# A Nanobody Against a Papain-Like Peptidase Domain, Mutation by Mutation

The target is a peptidase C1A papain C-terminal domain-containing protein from Autobranchia, possibly one domain of a longer chain.

Target: MHDCCAKTPIASNHIFQCVLDIGGLCSTGDYPRSTSVCKNSTCQAVATVNGGKQVPTGDETAMKAAVYTTPVFALVDASHPSFQLYRAGTYIEPRCSSSMLDHALQVVGYGSASGVDYWICKNSWGVNWGMQGYIYIARNKGNMCGIASFTLYHV

Starting nanobody: EVQLVESGGGLVQPGGSLRLSCAASGFTSRIPIMAWFRQAPGKEREFVAESMRNIEPSYGASVVGRFTMSRDDSKNTVYLQMNSLRAEDTAVYYCAALYLSPGGTIEVYWGQGTLVTVSS

Folding the sequences together gives this model.
Amino acid sequence: MHDCCAKTPIASNHIFQCVLDIGGLCSTGDYPRSTSVCKNSTCQAVATVNGGKQVPTGDETAMKAAVYTTPVFALVDASHPSFQLYRAGTYIEPRCSSSMLDHALQVVGYGSASGVDYWICKNSWGVNWGMQGYIYIARNKGNMCGIASFTLYHV
Amino acid sequence: EVQLVESGGGLVQPGGSLRLSCAASGFTSRIPIMAWFRQAPGKEREFVAESMRNIEPSYGASVVGRFTMSRDDSKNTVYLQMNSLRAEDTAVYYCAALYLSPGGTIEVYWGQGTLVTVSS
Repeated sequence: MHDCCAKTPIASNHIFQCVLDIGGLCSTGDYPRSTSVCKNSTCQAVATVNGGKQVPTGDETAMKAAVYTTPVFALVDASHPSFQLYRAGTYIEPRCSSSMLDHALQVVGYGSASGVDYWICKNSWGVNWGMQGYIYIARNKGNMCGIASFTLYHV
Repeated sequence: EVQLVESGGGLVQPGGSLRLSCAASGFTSRIPIMAWFRQAPGKEREFVAESMRNIEPSYGASVVGRFTMSRDDSKNTVYLQMNSLRAEDTAVYYCAALYLSPGGTIEVYWGQGTLVTVSS
């Protein structure tokens, strides 16, 4: 089973098409073609089509289990200057929204250091941003920046 | 009710330009990703462009350098400026949205499409 969202960088893989390929958001037959596409102007999400799954909203324990087995596509709130200026360490932004998401990351791992849990995330802004293109986002700290709000992964 | 409404399609000569619009309505929260796709007769749907807030738009290889996507977040509207049009750009153009519903599910919405014909 291929997983175009698991490859880096996510932005260069056409995020929308990647989500359609692995997410299974609609059943087939409602719209012409090779994907699960609804024909009308509305479409409710469905569980899976190509083995894609979502982490239950805000459930970082379930997210840890998913990330253990495969990278997880996640949307986050990256609208704050602290994200753009991120250089190193565990990112904590008290003003982050868990619902106003505007940026995609590939969550490739997790860890703990000095009593702080974090998600290991690959960004799409090149190796000169953050830690060689990576950011650690606080884990188990109230769904920081919505990291567990809009997710997709293969099973 | 959630709707995506495309407009601006029509007949245009090779080398010409056309601007498509897609207005989104009925969403209860901000739409994170908007996209344009197209489907020519007898072909599979092809990715054209996508836009996410705070990220430069991404384009399909067949349109890069000729098409420009823009976004007006205050109106939940996206535009596709199509320049240097060619006969192979003839297709039905669809607007699409990835949306996180209040119930926490990912939903995909499609417009009905707008026809672009590039012909002498």

Every structure and every effect on binding described here is computed, none of it measured in a laboratory, and residues are numbered sequentially along each chain shown.

## Along CDR3

The first variant carries Ala96Trp + Leu100Thr, both in CDR3, the third of the nanobody's variable loops. The baseline, here the starting nanobody, has no reliably modelled position on the target, so neither old residue can be assigned a contact. The pair is predicted to weaken binding, and the baseline stays. The variant has no dependable placement either. Trp is far bulkier than Ala, and Thr is more polar than Leu, but without contacts neither change can be blamed.

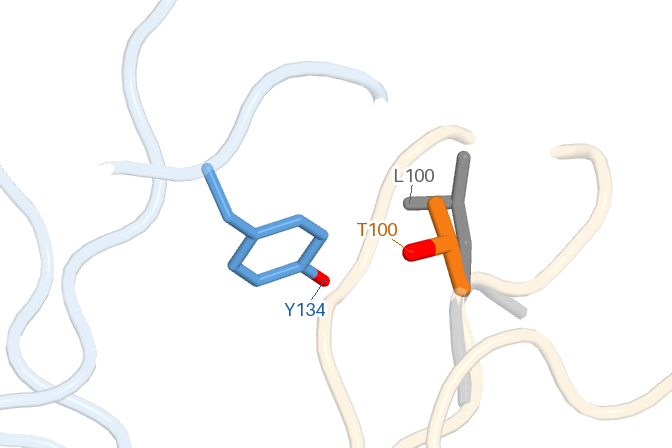
Close-up of Leu100Thr, with the old side chain gray, the new one orange and target residue Tyr134 blue; the old binder is laid onto the new pose. Here and below, any dashes link polar atoms that lie close in one sampled model; the discussion ignores those that don't recur across predictions.

The next variant combines Ile55Val in CDR2 with Tyr109Phe in CDR3. What the old residues touch is again unresolved. Predicted affinity is essentially unchanged, so the baseline is kept. The new residues have no trustworthy contacts, but both mutations are small: one trims a little hydrocarbon, the other removes a hydroxyl. That modesty may be why so little happens.

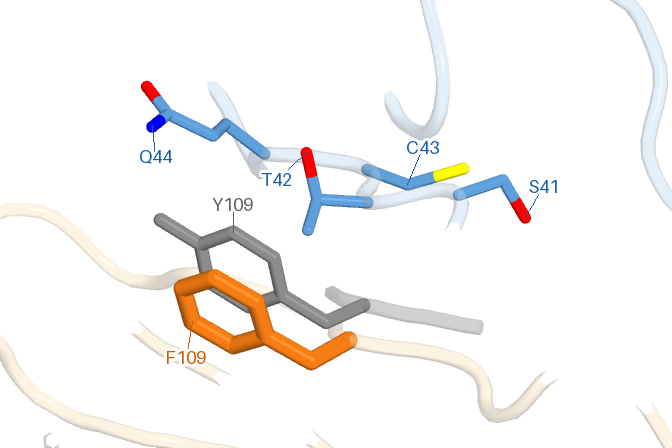
Close-up of Tyr109Phe, with target residues Ser41, Thr42, Cys43 and Gln44.

Ala97Gly + Leu100Trp returns to CDR3, removing a methyl group at one position and placing a large aromatic ring at the other. The baseline offers no settled contacts for Ala97 or Leu100. Predicted affinity is lower, and the variant is set aside. Its own placement is uncertain too, so the model gives no contact-based reason.

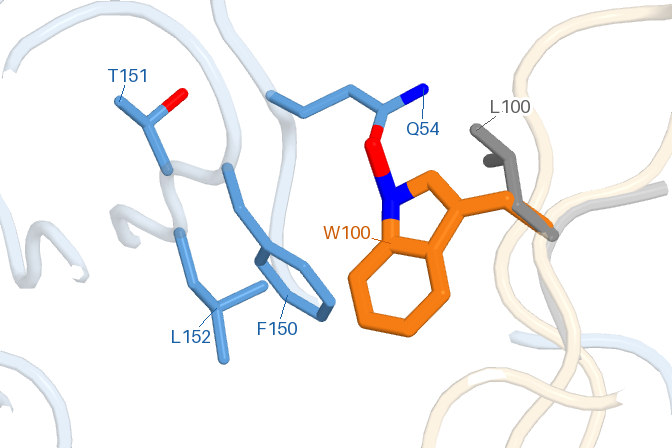
Close-up of Leu100Trp, with target residues Gln54, Phe150, Thr151 and Leu152; the old binder is laid onto the new pose.

Tyr99Arg + Glu107Tyr changes the charge of CDR3: a positive side chain arrives at 99 and a negative one leaves 107. Neither old residue has a contact that can be trusted. This variant is predicted to bind more weakly than the baseline, which remains in place. The charge shift may be unwelcome, though with no reliable pose that is only a guess.

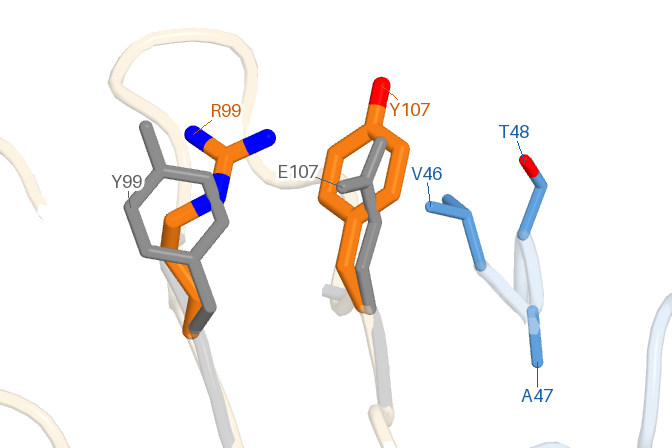
Close-up of Tyr99Arg and Glu107Tyr, with target residues Val46, Ala47 and Thr48; the old binder is laid onto the new pose.

In Ala97Ser + Leu98Phe, one CDR3 residue gains a hydroxyl and its neighbor exchanges a branched aliphatic side chain for an aromatic ring. The old pair's contacts remain unknown. Binding is predicted to weaken, and the baseline carries on. The new side chains cannot be placed with assurance, so the loss goes unexplained.

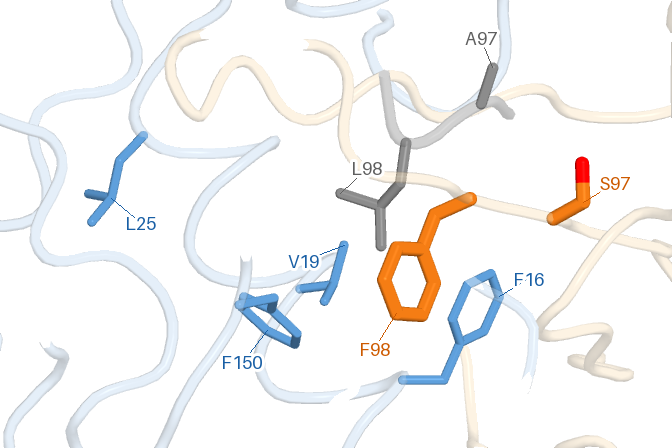
Close-up of Ala97Ser and Leu98Phe, with target residues Phe16, Val19, Leu25 and Phe150.

## CDR1 and CDR2 beside CDR3

Ala35Val + Ile106His joins a mutation in CDR1 to one in CDR3. Val is larger than Ala; His is more polar than Ile. The baseline shows no firm contact for either old residue. The combination lowers predicted affinity and is not carried forward. With no clear pose, the model cannot say which position matters.

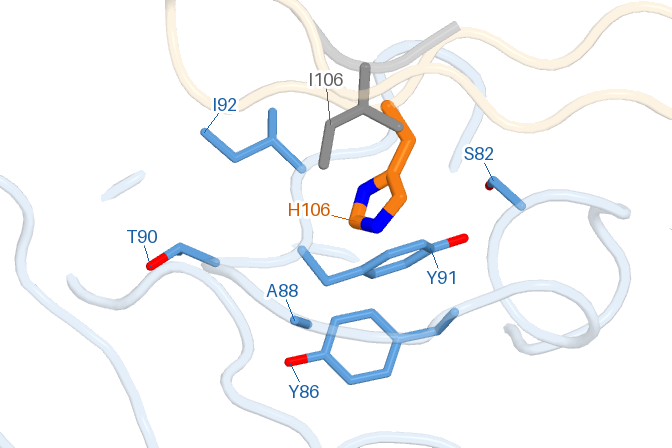
Close-up of Ile106His, with target residues Ser82, Tyr86, Ala88, Thr90, Tyr91 and Ile92; the old binder is laid onto the new pose.

Ile33Val + Glu50Trp pairs a slight trim in CDR1 with a drastic change in CDR2, where a negatively charged side chain becomes a large aromatic one. Both old residues lack defined partners in the baseline. Binding is predicted to weaken, so the baseline stands. The Trp is the more radical of the two substitutions and perhaps the likelier cause, but the unresolved contacts cannot confirm it.

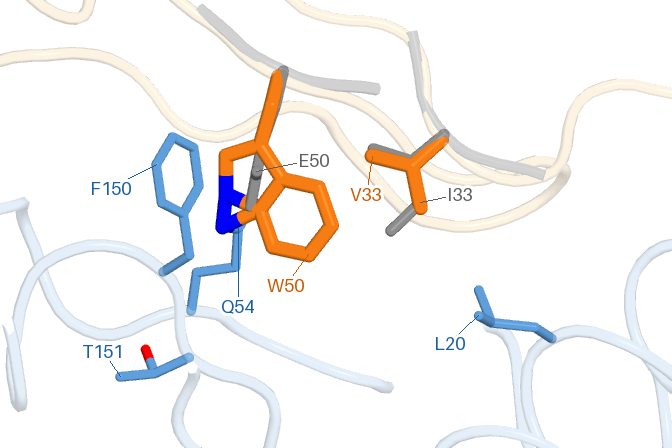
Close-up of Ile33Val and Glu50Trp, with target residues Leu20, Gln54, Phe150 and Thr151; the old binder is laid onto the new pose.

Met52Leu + Ile106Tyr touches CDR2 and CDR3. The first mutation swaps one hydrophobic side chain for another; the second introduces a bulky ring with a hydroxyl. The old residues' roles are still undefined. Predicted affinity falls, and the baseline is retained. No dependable contacts emerge to account for the drop.

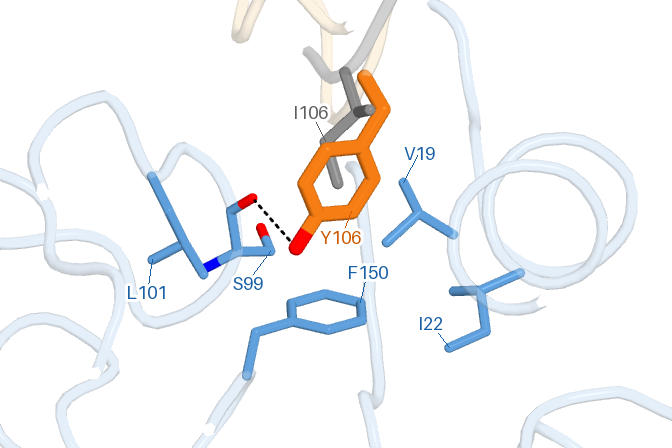
Close-up of Ile106Tyr, with target residues Val19, Ile22, Ser99, Leu101 and Phe150; the old binder is laid onto the new pose.

Arg30Leu + Ala35Gly stays within CDR1, removing a positive charge at 30 and a methyl group at 35. The baseline gives no secure contacts for either. The variant is predicted to bind less well and goes no further. Losing the charge could matter if an acidic target residue lies nearby, but this model is too uncertain to show one.

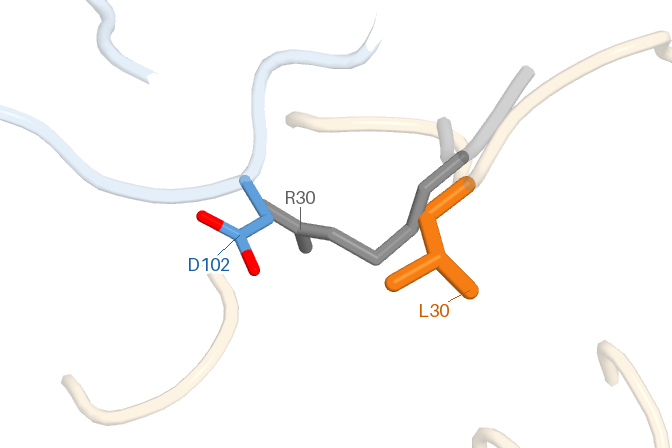
Close-up of Arg30Leu, with target residue Asp102; the old binder is laid onto the new pose.

Ser29Thr + Tyr99Ala adds a methyl group in CDR1 and cuts a large aromatic side chain in CDR3 down to a small one. The old residues have no established contacts. This pair is predicted to strengthen binding, and the variant becomes the new baseline. Its pose is now modelled with confidence, yet neither Thr29 nor Ala99 keeps a steady contact with the target. The benefit may come from shedding bulk at 99, but the contacts do not prove it.

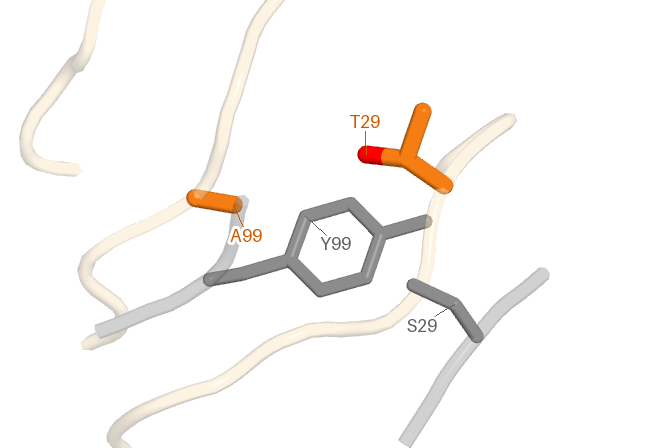
Close-up of Ser29Thr and Tyr99Ala, with no target residue close enough to be drawn.

## The surface around Phe16

Ala35Trp + Gly104Trp places a large ring in CDR1 and another in CDR3. In the baseline, Ala35 rests against the target's Phe16, while Gly104 only grazes Gln54 and Thr57. Predicted affinity is far lower, and the baseline stays. The confident placement disappears, leaving no contacts to read. Two such large side chains may simply crowd the interface.

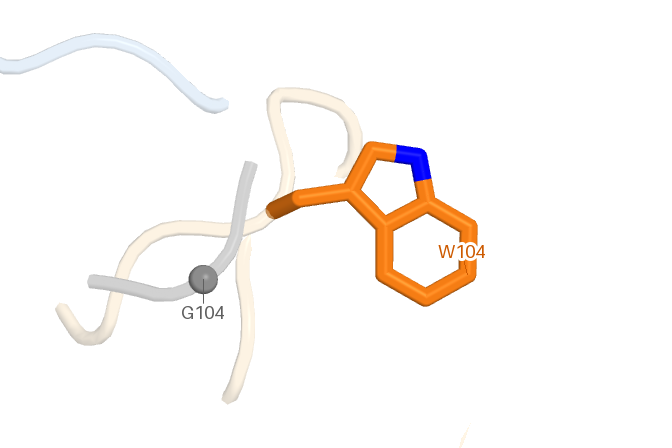
Close-up of Gly104Trp, with the variant laid onto the earlier design's pose and no target residue close enough to be drawn.

Glu50Trp + Ser101His changes CDR2 and CDR3. Glu50 sits against target His14, and its side chain hydrogen-bonds to the backbone of Ile15 and Phe16. Ser101 has no lasting contact. The variant is predicted to bind more weakly and is dropped. The new residues cannot be placed reliably. A plausible reason is that Trp lacks the carboxylate Glu50 uses to hold the target's backbone.

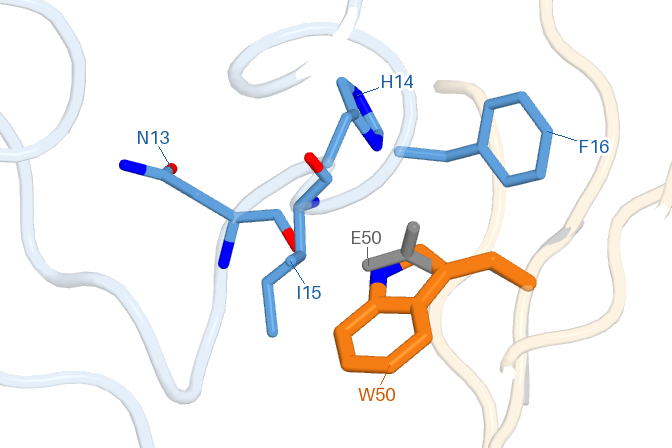
Close-up of Glu50Trp, with target residues Asn13, His14, Ile15 and Phe16; the variant is laid onto the earlier design's pose.

Ala35Val + Ile106Ser pairs CDR1 with CDR3. Ala35 lies against Phe16. Ile106 makes a backbone hydrogen bond to target Gln54, and its side chain leans on Gln54, Phe150 and Thr151. Binding is predicted to weaken greatly, leaving the baseline unchanged. The pose is no longer dependable. Val may be too large for the space beside Phe16, although the Ser mutation could equally be involved.

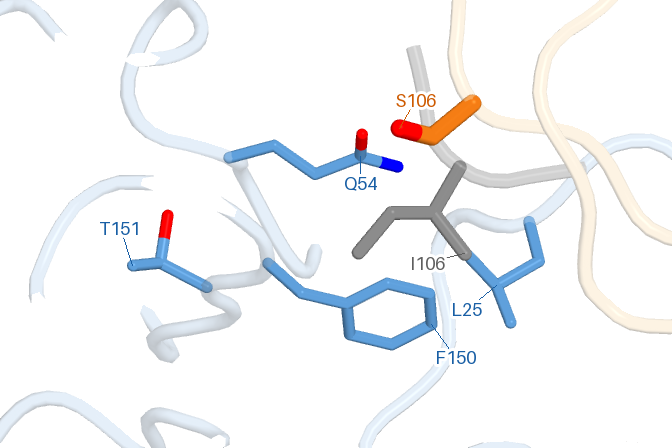
Close-up of Ile106Ser, with target residues Leu25, Gln54, Phe150 and Thr151; the variant is laid onto the earlier design's pose.

Asn54Ile + Ala96Leu replaces a polar CDR2 residue with a greasy one and enlarges a small CDR3 residue. Asn54 has no steady target contact; Ala96 nestles against Phe16. Predicted affinity drops sharply, and the baseline holds. Again no clear placement survives. The extra bulk at 96 may disturb the contact with Phe16, but the pairing leaves this open.

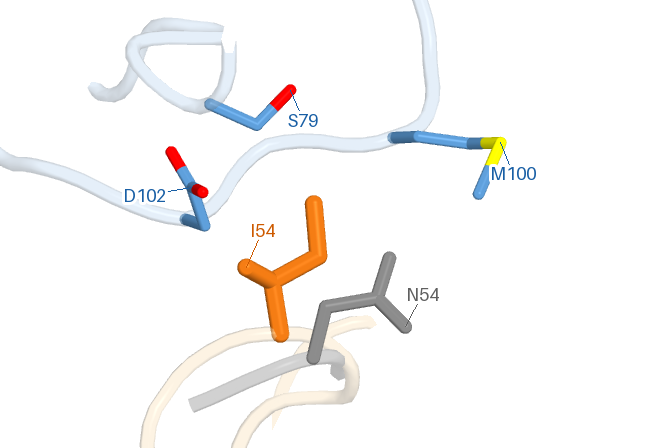
Close-up of Asn54Ile, with target residues Ser79, Met100 and Asp102; the variant is laid onto the earlier design's pose.

## CDR3 between Phe16 and Gln54

Leu98Met + Ile106Gly alters two CDR3 residues. Leu98 fits against target Phe16, Val19 and Phe150. Ile106 has its backbone hydrogen bond to Gln54 and side-chain contacts with Gln54, Phe150 and Thr151. The variant is predicted to strengthen binding by a large margin and becomes the new baseline. Met98 keeps all three of Leu98's neighbors, and Gly106 retains only the backbone bond. The pose shifts: Thr29 now meets Ser99 and Met100, and Arg30 forms a salt bridge with Asp77, while Pro32 loses Phe150, Ile33 loses Ile15 and Met52 loses Asp102. The new pairing of opposite charges may help explain the gain.

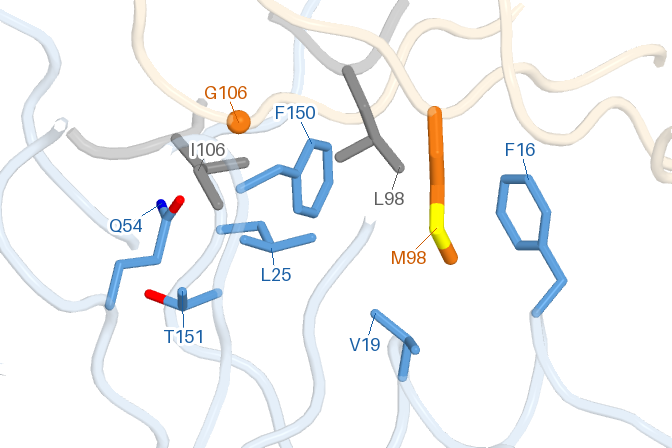
Close-up of Leu98Met and Ile106Gly, with target residues Phe16, Val19, Leu25, Gln54, Phe150 and Thr151.

Glu50Thr + Tyr109Asn revisits CDR2 and the far end of CDR3. Glu50 lies against His14 and Ile15, and its side chain hydrogen-bonds to the backbone of Ile15 and Phe16. Tyr109 has only a glancing contact with Thr28. Predicted affinity is much lower, so the baseline is kept. The confident pose is lost. Thr is shorter than Glu and uncharged, so it probably cannot stand in for it.

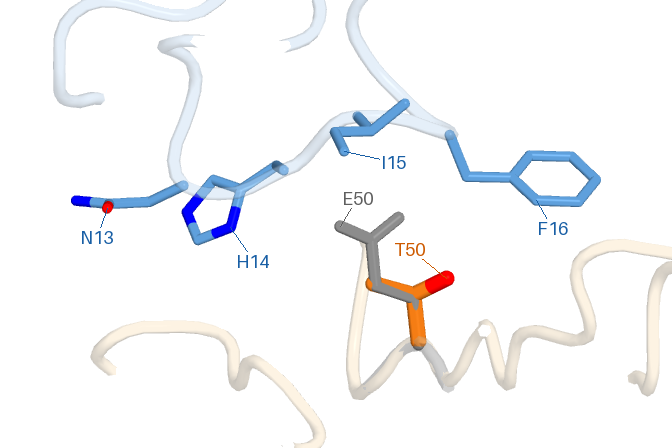
Close-up of Glu50Thr, with target residues Asn13, His14, Ile15 and Phe16; the variant is laid onto the earlier design's pose.

Ser58Gly + Met98Leu removes a CDR2 side chain and restores Leu at 98. Ser58's side chain hydrogen-bonds to the backbone of target Asn13; Met98 touches Phe16, Val19 and Phe150. Binding is predicted to strengthen, and this variant becomes the baseline. Gly58 merely brushes Asn13, while Leu98 meets the same three residues as Met98. On paper a hydrogen bond is lost, so the listed contacts do not explain the improvement.

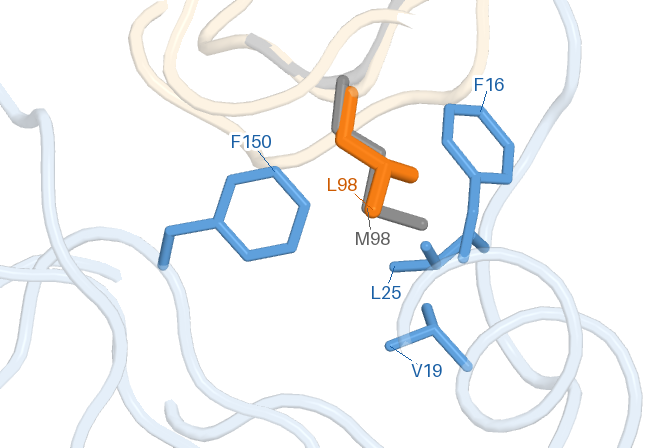
Close-up of Met98Leu, with target residues Phe16, Val19, Leu25 and Phe150.

Glu50Asp + Leu100Pro shortens the acidic side chain in CDR2 and changes a hydrophobic CDR3 residue. Glu50 hydrogen-bonds through its side chain to the backbone of His14, Ile15 and Phe16, and Leu100 contacts Ser99, Leu101, Ser149 and Phe150. Predicted affinity is far lower, and the baseline remains. Asp50 keeps the bonds to Ile15 and Phe16 but not His14; Pro100 reaches only Leu101. Met52, Arg53 and Asn54 pick up contacts with Ile10, Ala78 and Trp125, respectively, but Thr29 loses Ser99, and Arg30 loses both Asp77 and its bond to the backbone of Met100. The shorter Asp and the reduced hydrophobic contact at 100 may both contribute.

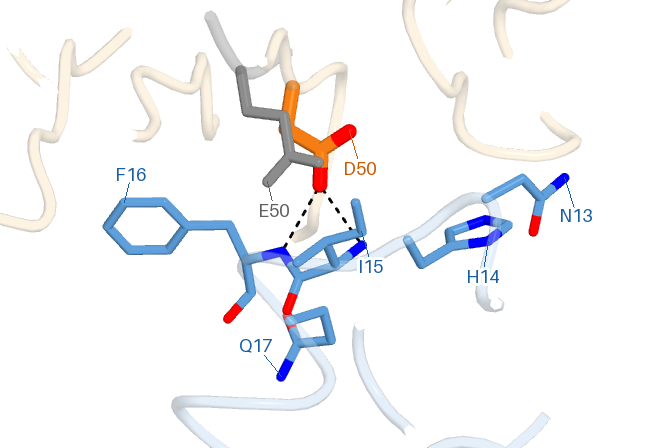
Close-up of Glu50Asp, with target residues Asn13, His14, Ile15, Phe16 and Gln17.

## The final design

The overall best is the variant that introduced Ser58Gly + Met98Leu. It differs from the starting nanobody by Ser29Thr, Ser58Gly, Tyr99Ala and Ile106Gly, and its predicted affinity is far higher.

Final nanobody: EVQLVESGGGLVQPGGSLRLSCAASGFTTRIPIMAWFRQAPGKEREFVAESMRNIEPGYGASVVGRFTMSRDDSKNTVYLQMNSLRAEDTAVYYCAALALSPGGTGEVYWGQGTLVTVSS

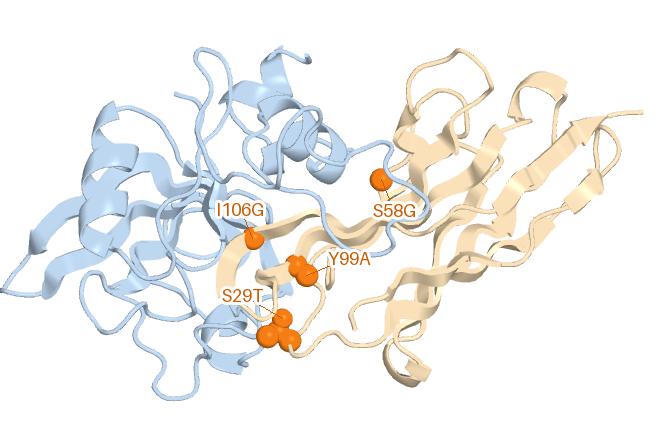
The whole final complex, with the target pale blue, the binder pale orange and the side chains that differ from the start shown as orange spheres.

## What this target wants from a binder

The predictions favor a compact, greasy surface around target Phe16. Ile33, Ala35, Phe37, Ala96, Leu98 and Val108 all meet it. Positions 35 and 96 appear to need small side chains: every larger replacement lowers predicted affinity, as does Gly at 35, though always alongside a second mutation. Position 98 accepts Leu or Met in favorable variants, while Phe appears only in a weaker one. Leu100 adds hydrophobic contact near Phe150, and Thr, Trp and Pro there all accompany losses.

Polar anchors frame this surface. Glu50 holds the backbone of His14, Ile15 and Phe16, and Trp, Thr and even Asp accompany weaker predicted binding. Arg30 pairs with Asp77 and Asp102, so a positive charge looks valuable there; its one replacement, Leu, comes with a loss.

Elsewhere, less can be more. Gly106 keeps a backbone hydrogen bond to Gln54 without a side chain, whereas His, Tyr and Ser at 106 all occur in weaker variants. Ala99 and Gly58 likewise belong to improved pairs. What the predictions advise against is bulk beside Phe16 and the loss of charge at 30 or 50. Because every variant joins two mutations, each of these lessons is a pattern, not an isolated effect.